Scientist: The target is an HTH crp-type domain-containing protein from Pseudomonadota: MTSTITSLPGKNQLLAAMASAEWQQLEPDLMWEELRAGAVLHQVGTEVRHVYFPATATVSLVSSLEDGASSEVAVVGNEGMVGVCAFMGDTTALCEAIVQRPGMAYRMSTQAVLHHTRRSPAFMQKLLSYTQALFTHMAQSSACNRHHALDQQLCRWLLQHLDRQDSADMQITQERIASLLGVRREGVTNGALKLQKAGVIDYHRGHISILDREALESRTCECYSVVRRAYDKLACDHGISRHHPYRDIGHGQPALAGARRLLTA

The starting nanobody, numbered sequentially like the target, is: QWQLVESGGGLVQAGGSLRLSCTASGFTVRDNVMGWYRQTAGNEREWVAFILRDGTTQYADSVKGRFTISRDNAKNTVYLQMNSLKPEDTAVYYCATPKKRSGNRMSWGQGTPVTVSS

Colleague: Every structure and binding outcome here comes from prediction rather than measurement.

Scientist: With the start as our reference, what's the binding verdict on Q58Y in CDR2?

Colleague: Unfavorable: weaker predicted binding. The binder's Gln58 hydrogen-bonds to target Thr56 and the backbone of Pro102. Tyrosine keeps the Pro102 bond and reaches target Arg101 and Gly103, but loses the Thr56 bond, and the nanobody shifts. The ring may be too bulky here.

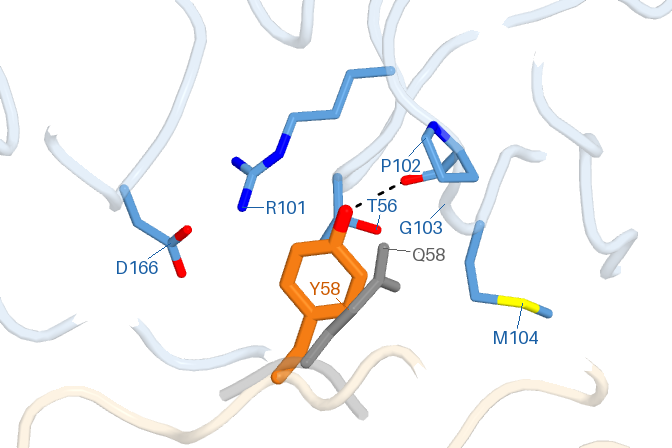
Q58Y, with the old side chain gray, the new one orange, and target residues including Thr56 and Pro102 blue. Throughout, dashed lines are the polar contacts of just the one model drawn; only those that persist from model to model count as bonds in the text.

Scientist: I'm worried Q58D might wreck binding. Should I be?

Colleague: Yes, binding is predicted to worsen greatly. No reliable arrangement of the complex emerges, so contacts can't explain it. Aspartate is shorter, charged and lacks glutamine's hydrogen-bond donor, any of which might matter.

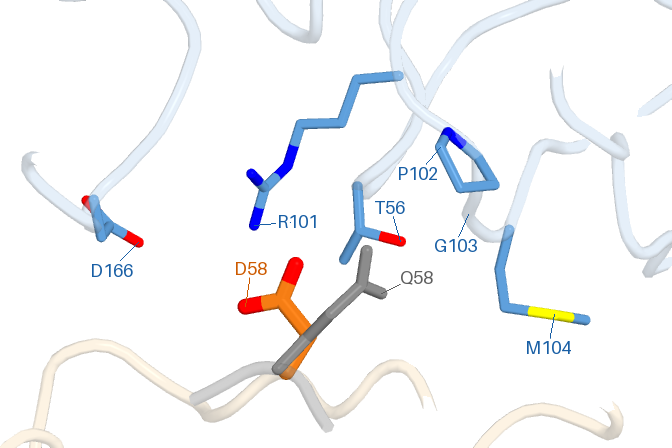
Q58D, shown with target Thr56 and Pro102.

Scientist: Is the R53T variant, also in CDR2, worse at binding than the reference?

Colleague: No, it's predicted to be better, and becomes the reference. The binder's Arg53 forms a salt bridge with target Glu34, but sits near the target's positive Arg36. Threonine keeps the backbone hydrogen bond and packing with Glu34 and adds hydrogen bonds to both residues. Those bonds and the relief from repulsion probably outweigh the lost bridge.

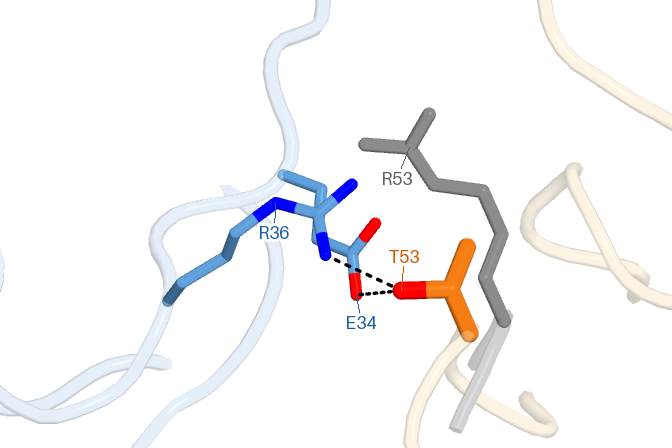
R53T beside target Glu34 and Arg36.

Scientist: What's the verdict on R105K in CDR3?

Colleague: Indifferent: no real change in predicted binding, so arginine stays. It only grazes target Thr4 and Ile5, and lysine only grazes Ile5. The binder's Met106 gains contact with target Trp32, to no evident benefit.

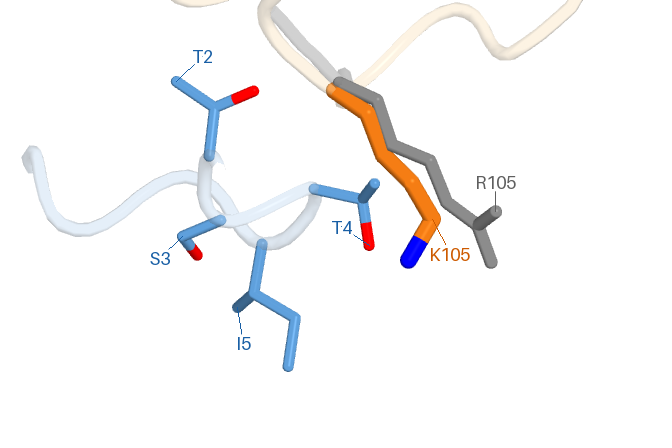
R105K, shown with target Thr4 and Ile5.

Scientist: Should I worry about Y59F in CDR2?

Colleague: No, it seems to leave modelled binding alone, and the reference keeps tyrosine. Either residue bonds to target Asp166 through its own backbone, which probably makes the hydroxyl dispensable.

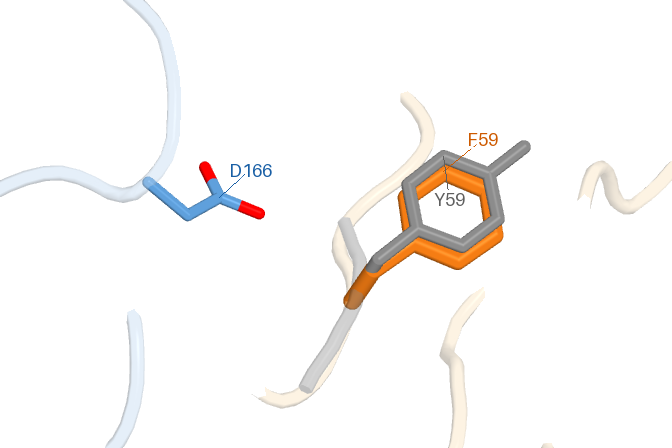
Y59F beside target Asp166.

Scientist: Is P98V, in CDR3, worse than the reference?

Colleague: No, it's predicted to bind better, and joins R53T in the reference. Both residues rest against target Trp32, and the gains come further along the loop. The binder's Asn104 now hydrogen-bonds to the Trp32 backbone, including backbone to backbone, and its Arg105 bonds to the backbone of target Pro28. Removing proline's constraint may let CDR3 settle against the target strand.

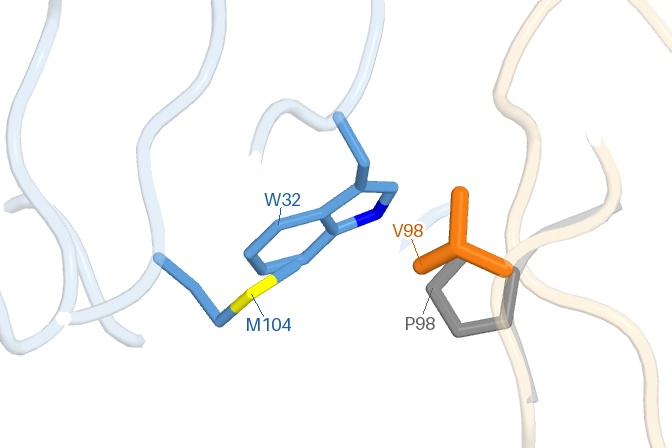
P98V, shown with target Trp32 and Met104.

Scientist: What's the binding verdict on T53I?

Colleague: Unfavorable: weaker binding is expected. Isoleucine still touches target Glu34, but the hydrogen bonds to Glu34 and Arg36 disappear. Both side chains are branched, so threonine's hydroxyl looks like the useful part at this charged patch.

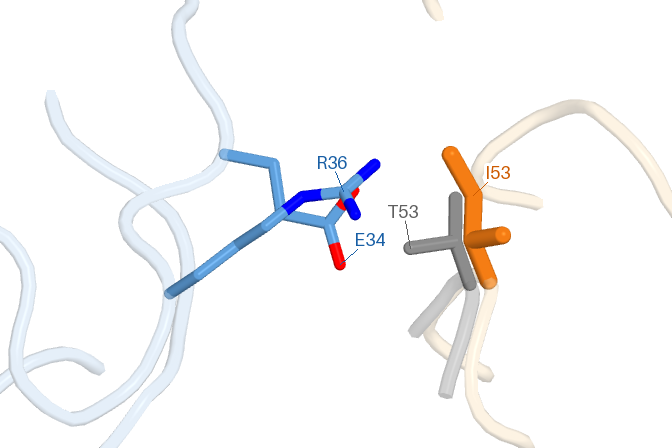
T53I beside target Glu34 and Arg36.

Scientist: I'm worried V98W might hurt. Should I be?

Colleague: Yes, binding is predicted to worsen. Tryptophan reaches target Met104 as well as Trp32, but the binder's Asn104 loses its backbone pairing with Trp32, and its Arg105 lets go of target Pro28. The large ring plausibly displaces the loop.

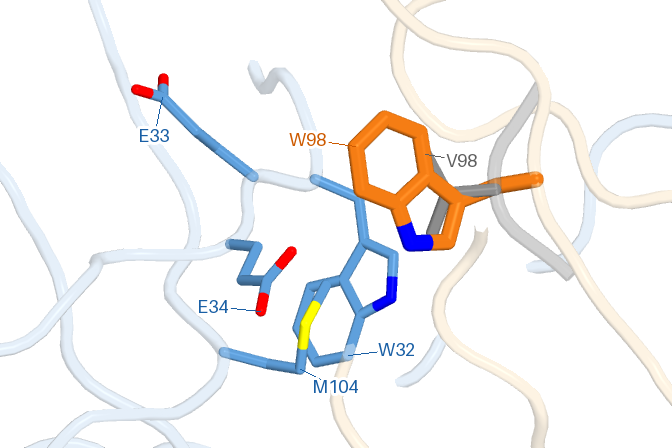
V98W, shown with target Trp32, Glu34 and Met104.

Scientist: Is D54H, in CDR2, worse than the reference?

Colleague: Yes, far worse in the prediction. The binder's Asp54 only brushes target Glu34 and Pro102. Histidine lies against target Arg36 and hydrogen-bonds to it, while binder Trp108 gains contact with target Thr6. These added contacts don't explain the drop, though losing a negative charge near Arg36 might.

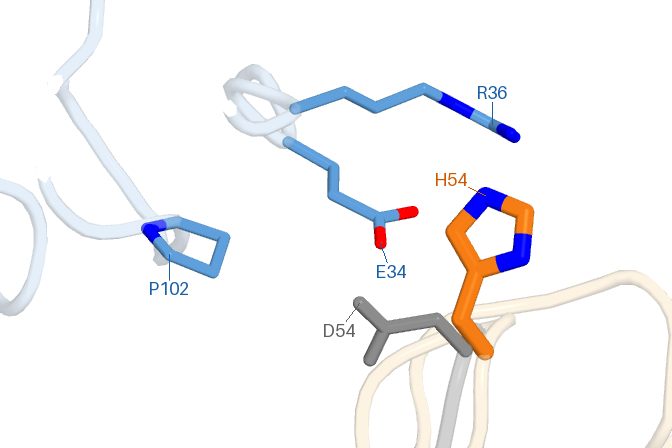
D54H, shown with target Glu34, Arg36 and Pro102.

Scientist: What's the verdict on R105K now that the reference has Val98?

Colleague: Favorable: stronger predicted binding, so it's carried forward. Arginine now forms a salt bridge with target Glu27 and contacts Pro28. Lysine keeps the bridge and trades Pro28 for hydrogen bonds to the backbones of target Glu27 and Leu30. The same mutation is neutral with Pro98, which suggests that Val98 positions the loop where lysine's compact charged tip can reach those carbonyls.

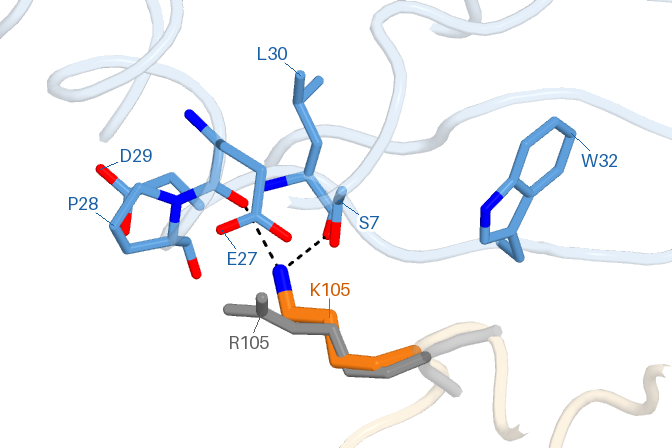
R105K, shown with target Glu27, Pro28 and Leu30.

Scientist: Should I worry that D54S might spoil binding?

Colleague: Yes, it's expected to weaken it. Serine hardly meets target Glu34, and the binder's Gln58 loses its packing against target Thr56. Both serine and histidine remove the negative charge, so aspartate may contribute electrostatically or help shape CDR2.

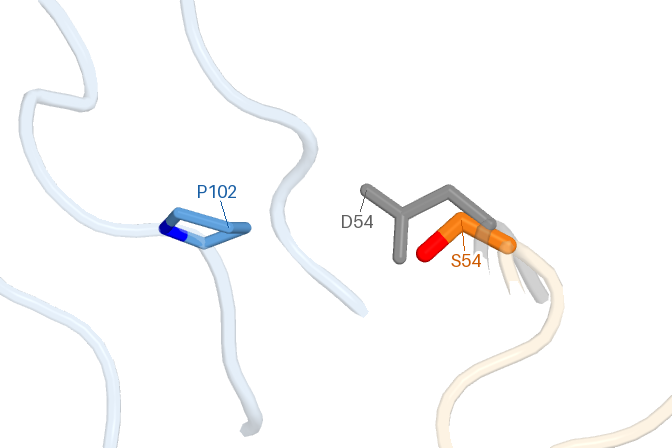
D54S, shown with target Pro102.

Scientist: Is F50I, in CDR2, worse at binding than the reference?

Colleague: Yes, it's predicted to be much worse. The binder's Phe50 lies against target Thr56 and Met104, whereas isoleucine meets Pro9 instead. The nanobody shifts and, despite new contacts elsewhere, loses Asn104's backbone pairing with target Trp32 and Lys105's bonds to target Glu27. The aromatic ring appears to seat the whole interface.

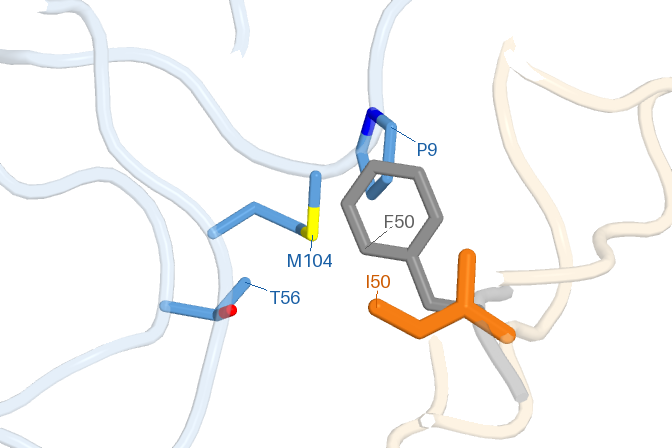
F50I, shown with target Pro9, Thr56 and Met104.

Scientist: What's the binding verdict on Q58N?

Colleague: Unfavorable: computed binding weakens. Asparagine keeps the bond and packing with target Thr56 but misses the Pro102 backbone, presumably because it is one carbon shorter. The binder's own Thr56 now touches target Pro102, while its Asp54 sits near the similarly charged target Glu34.

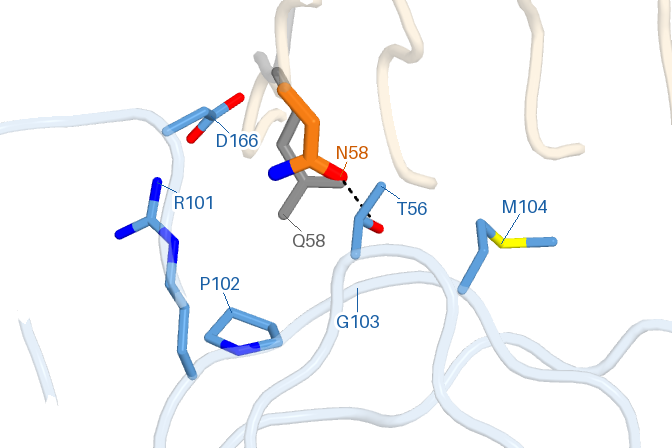
Q58N, shown with target Thr56 and Pro102.

Scientist: Should I worry about V98W with Lys105 in place?

Colleague: Yes, predicted binding falls sharply. Tryptophan again adds contact with target Met104 while the binder's Asn104 loses its backbone pairing with target Trp32. Binder Lys105 also loses its salt bridge and hydrogen bond to target Glu27. Extra packing seems a poor trade for those bonds.

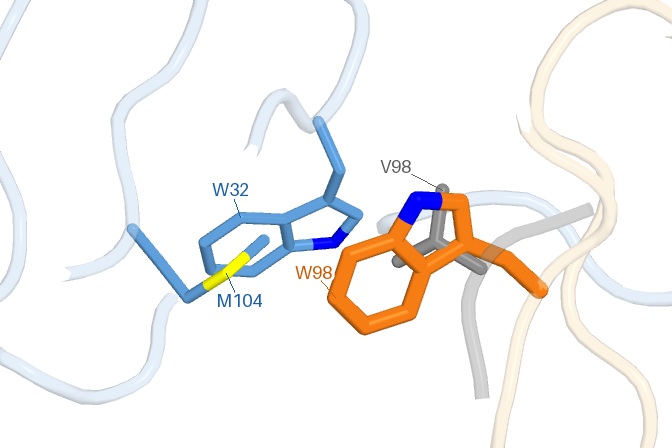
V98W beside target Trp32 and Met104.

Scientist: Is M106F, in CDR3, worse than the reference?

Colleague: Yes, modelled binding is worse. Methionine rests on target Trp32, and phenylalanine keeps that contact while adding target Ile5 and Leu8. The contacts don't account for the loss, but a flexible chain may fit better than a rigid ring.

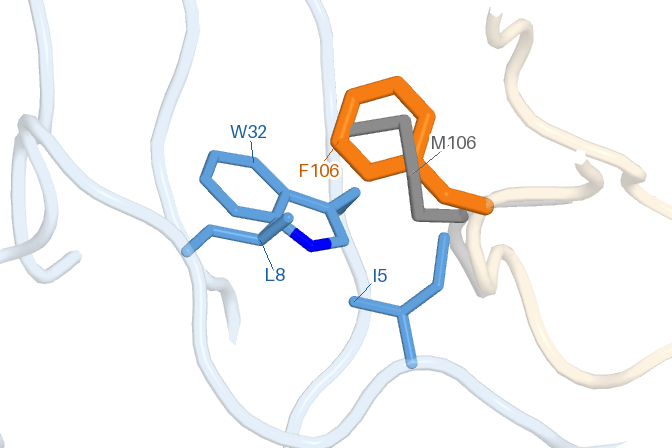
M106F beside target Ile5, Leu8 and Trp32.

Scientist: What's the verdict on Q58H?

Colleague: Unfavorable: much weaker predicted binding. Histidine keeps the bond to the target's Pro102 backbone and adds one to Asp166, but loses the one to Thr56. The nanobody shifts, its Trp47 leaves target Lys11, and its Asn104 loses its bonds to target Trp32. Among the residues tried, only glutamine is seen bonding to both Thr56 and Pro102 on the target, which may explain its advantage.

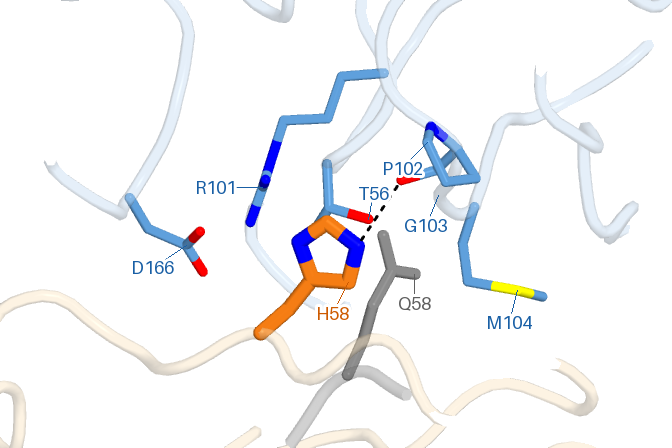
Q58H, shown with target Thr56, Pro102 and Asp166.

Scientist: Which candidate is best overall?

Colleague: The one combining R53T, P98V and R105K, predicted to bind far better than the start, with a confidently modelled interface: QWQLVESGGGLVQAGGSLRLSCTASGFTVRDNVMGWYRQTAGNEREWVAFILTDGTTQYADSVKGRFTISRDNAKNTVYLQMNSLKPEDTAVYYCATVKKRSGNKMSWGQGTPVTVSS

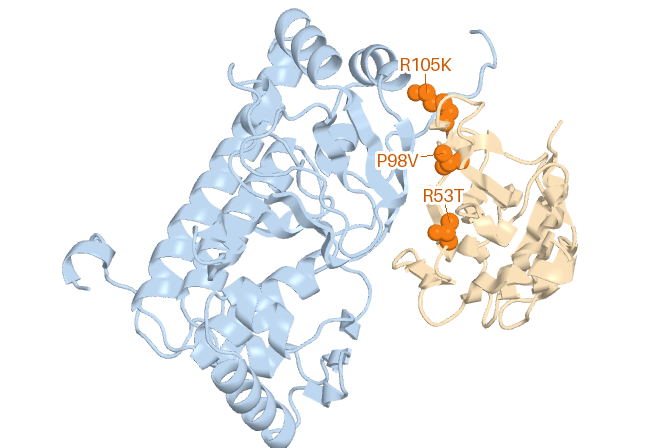
The whole final complex, with the target pale blue, the binder pale orange, and side chains that differ from the start as orange spheres.

Scientist: So what does this target want from a binder?

Colleague: In CDR2, the predictions favor aromatic Phe50 against target Thr56 and Met104, small polar Thr53 at target Glu34 and Arg36, and Gln58 bridging target Thr56 and Pro102. They also favor keeping Asp54 despite its sparse contacts, while position 59 accepts tyrosine or phenylalanine.

In CDR3, they favor compact Val98 and flexible Met106 against target Trp32, Asn104 paired with that residue's backbone, and positive Lys105 at target Glu27 and Leu30. The binder's Val33, Tyr37, Arg45, Trp47, Leu52 and Lys64 supply further contacts, though no candidate varies them.

The predictions argue against proline or tryptophan at binder position 98, arginine or isoleucine at 53, losing the ring at 50, adding one at 106, and shorter or ring-bearing side chains at 58. Above all, they disfavor extra packing that costs hydrogen bonds to the target.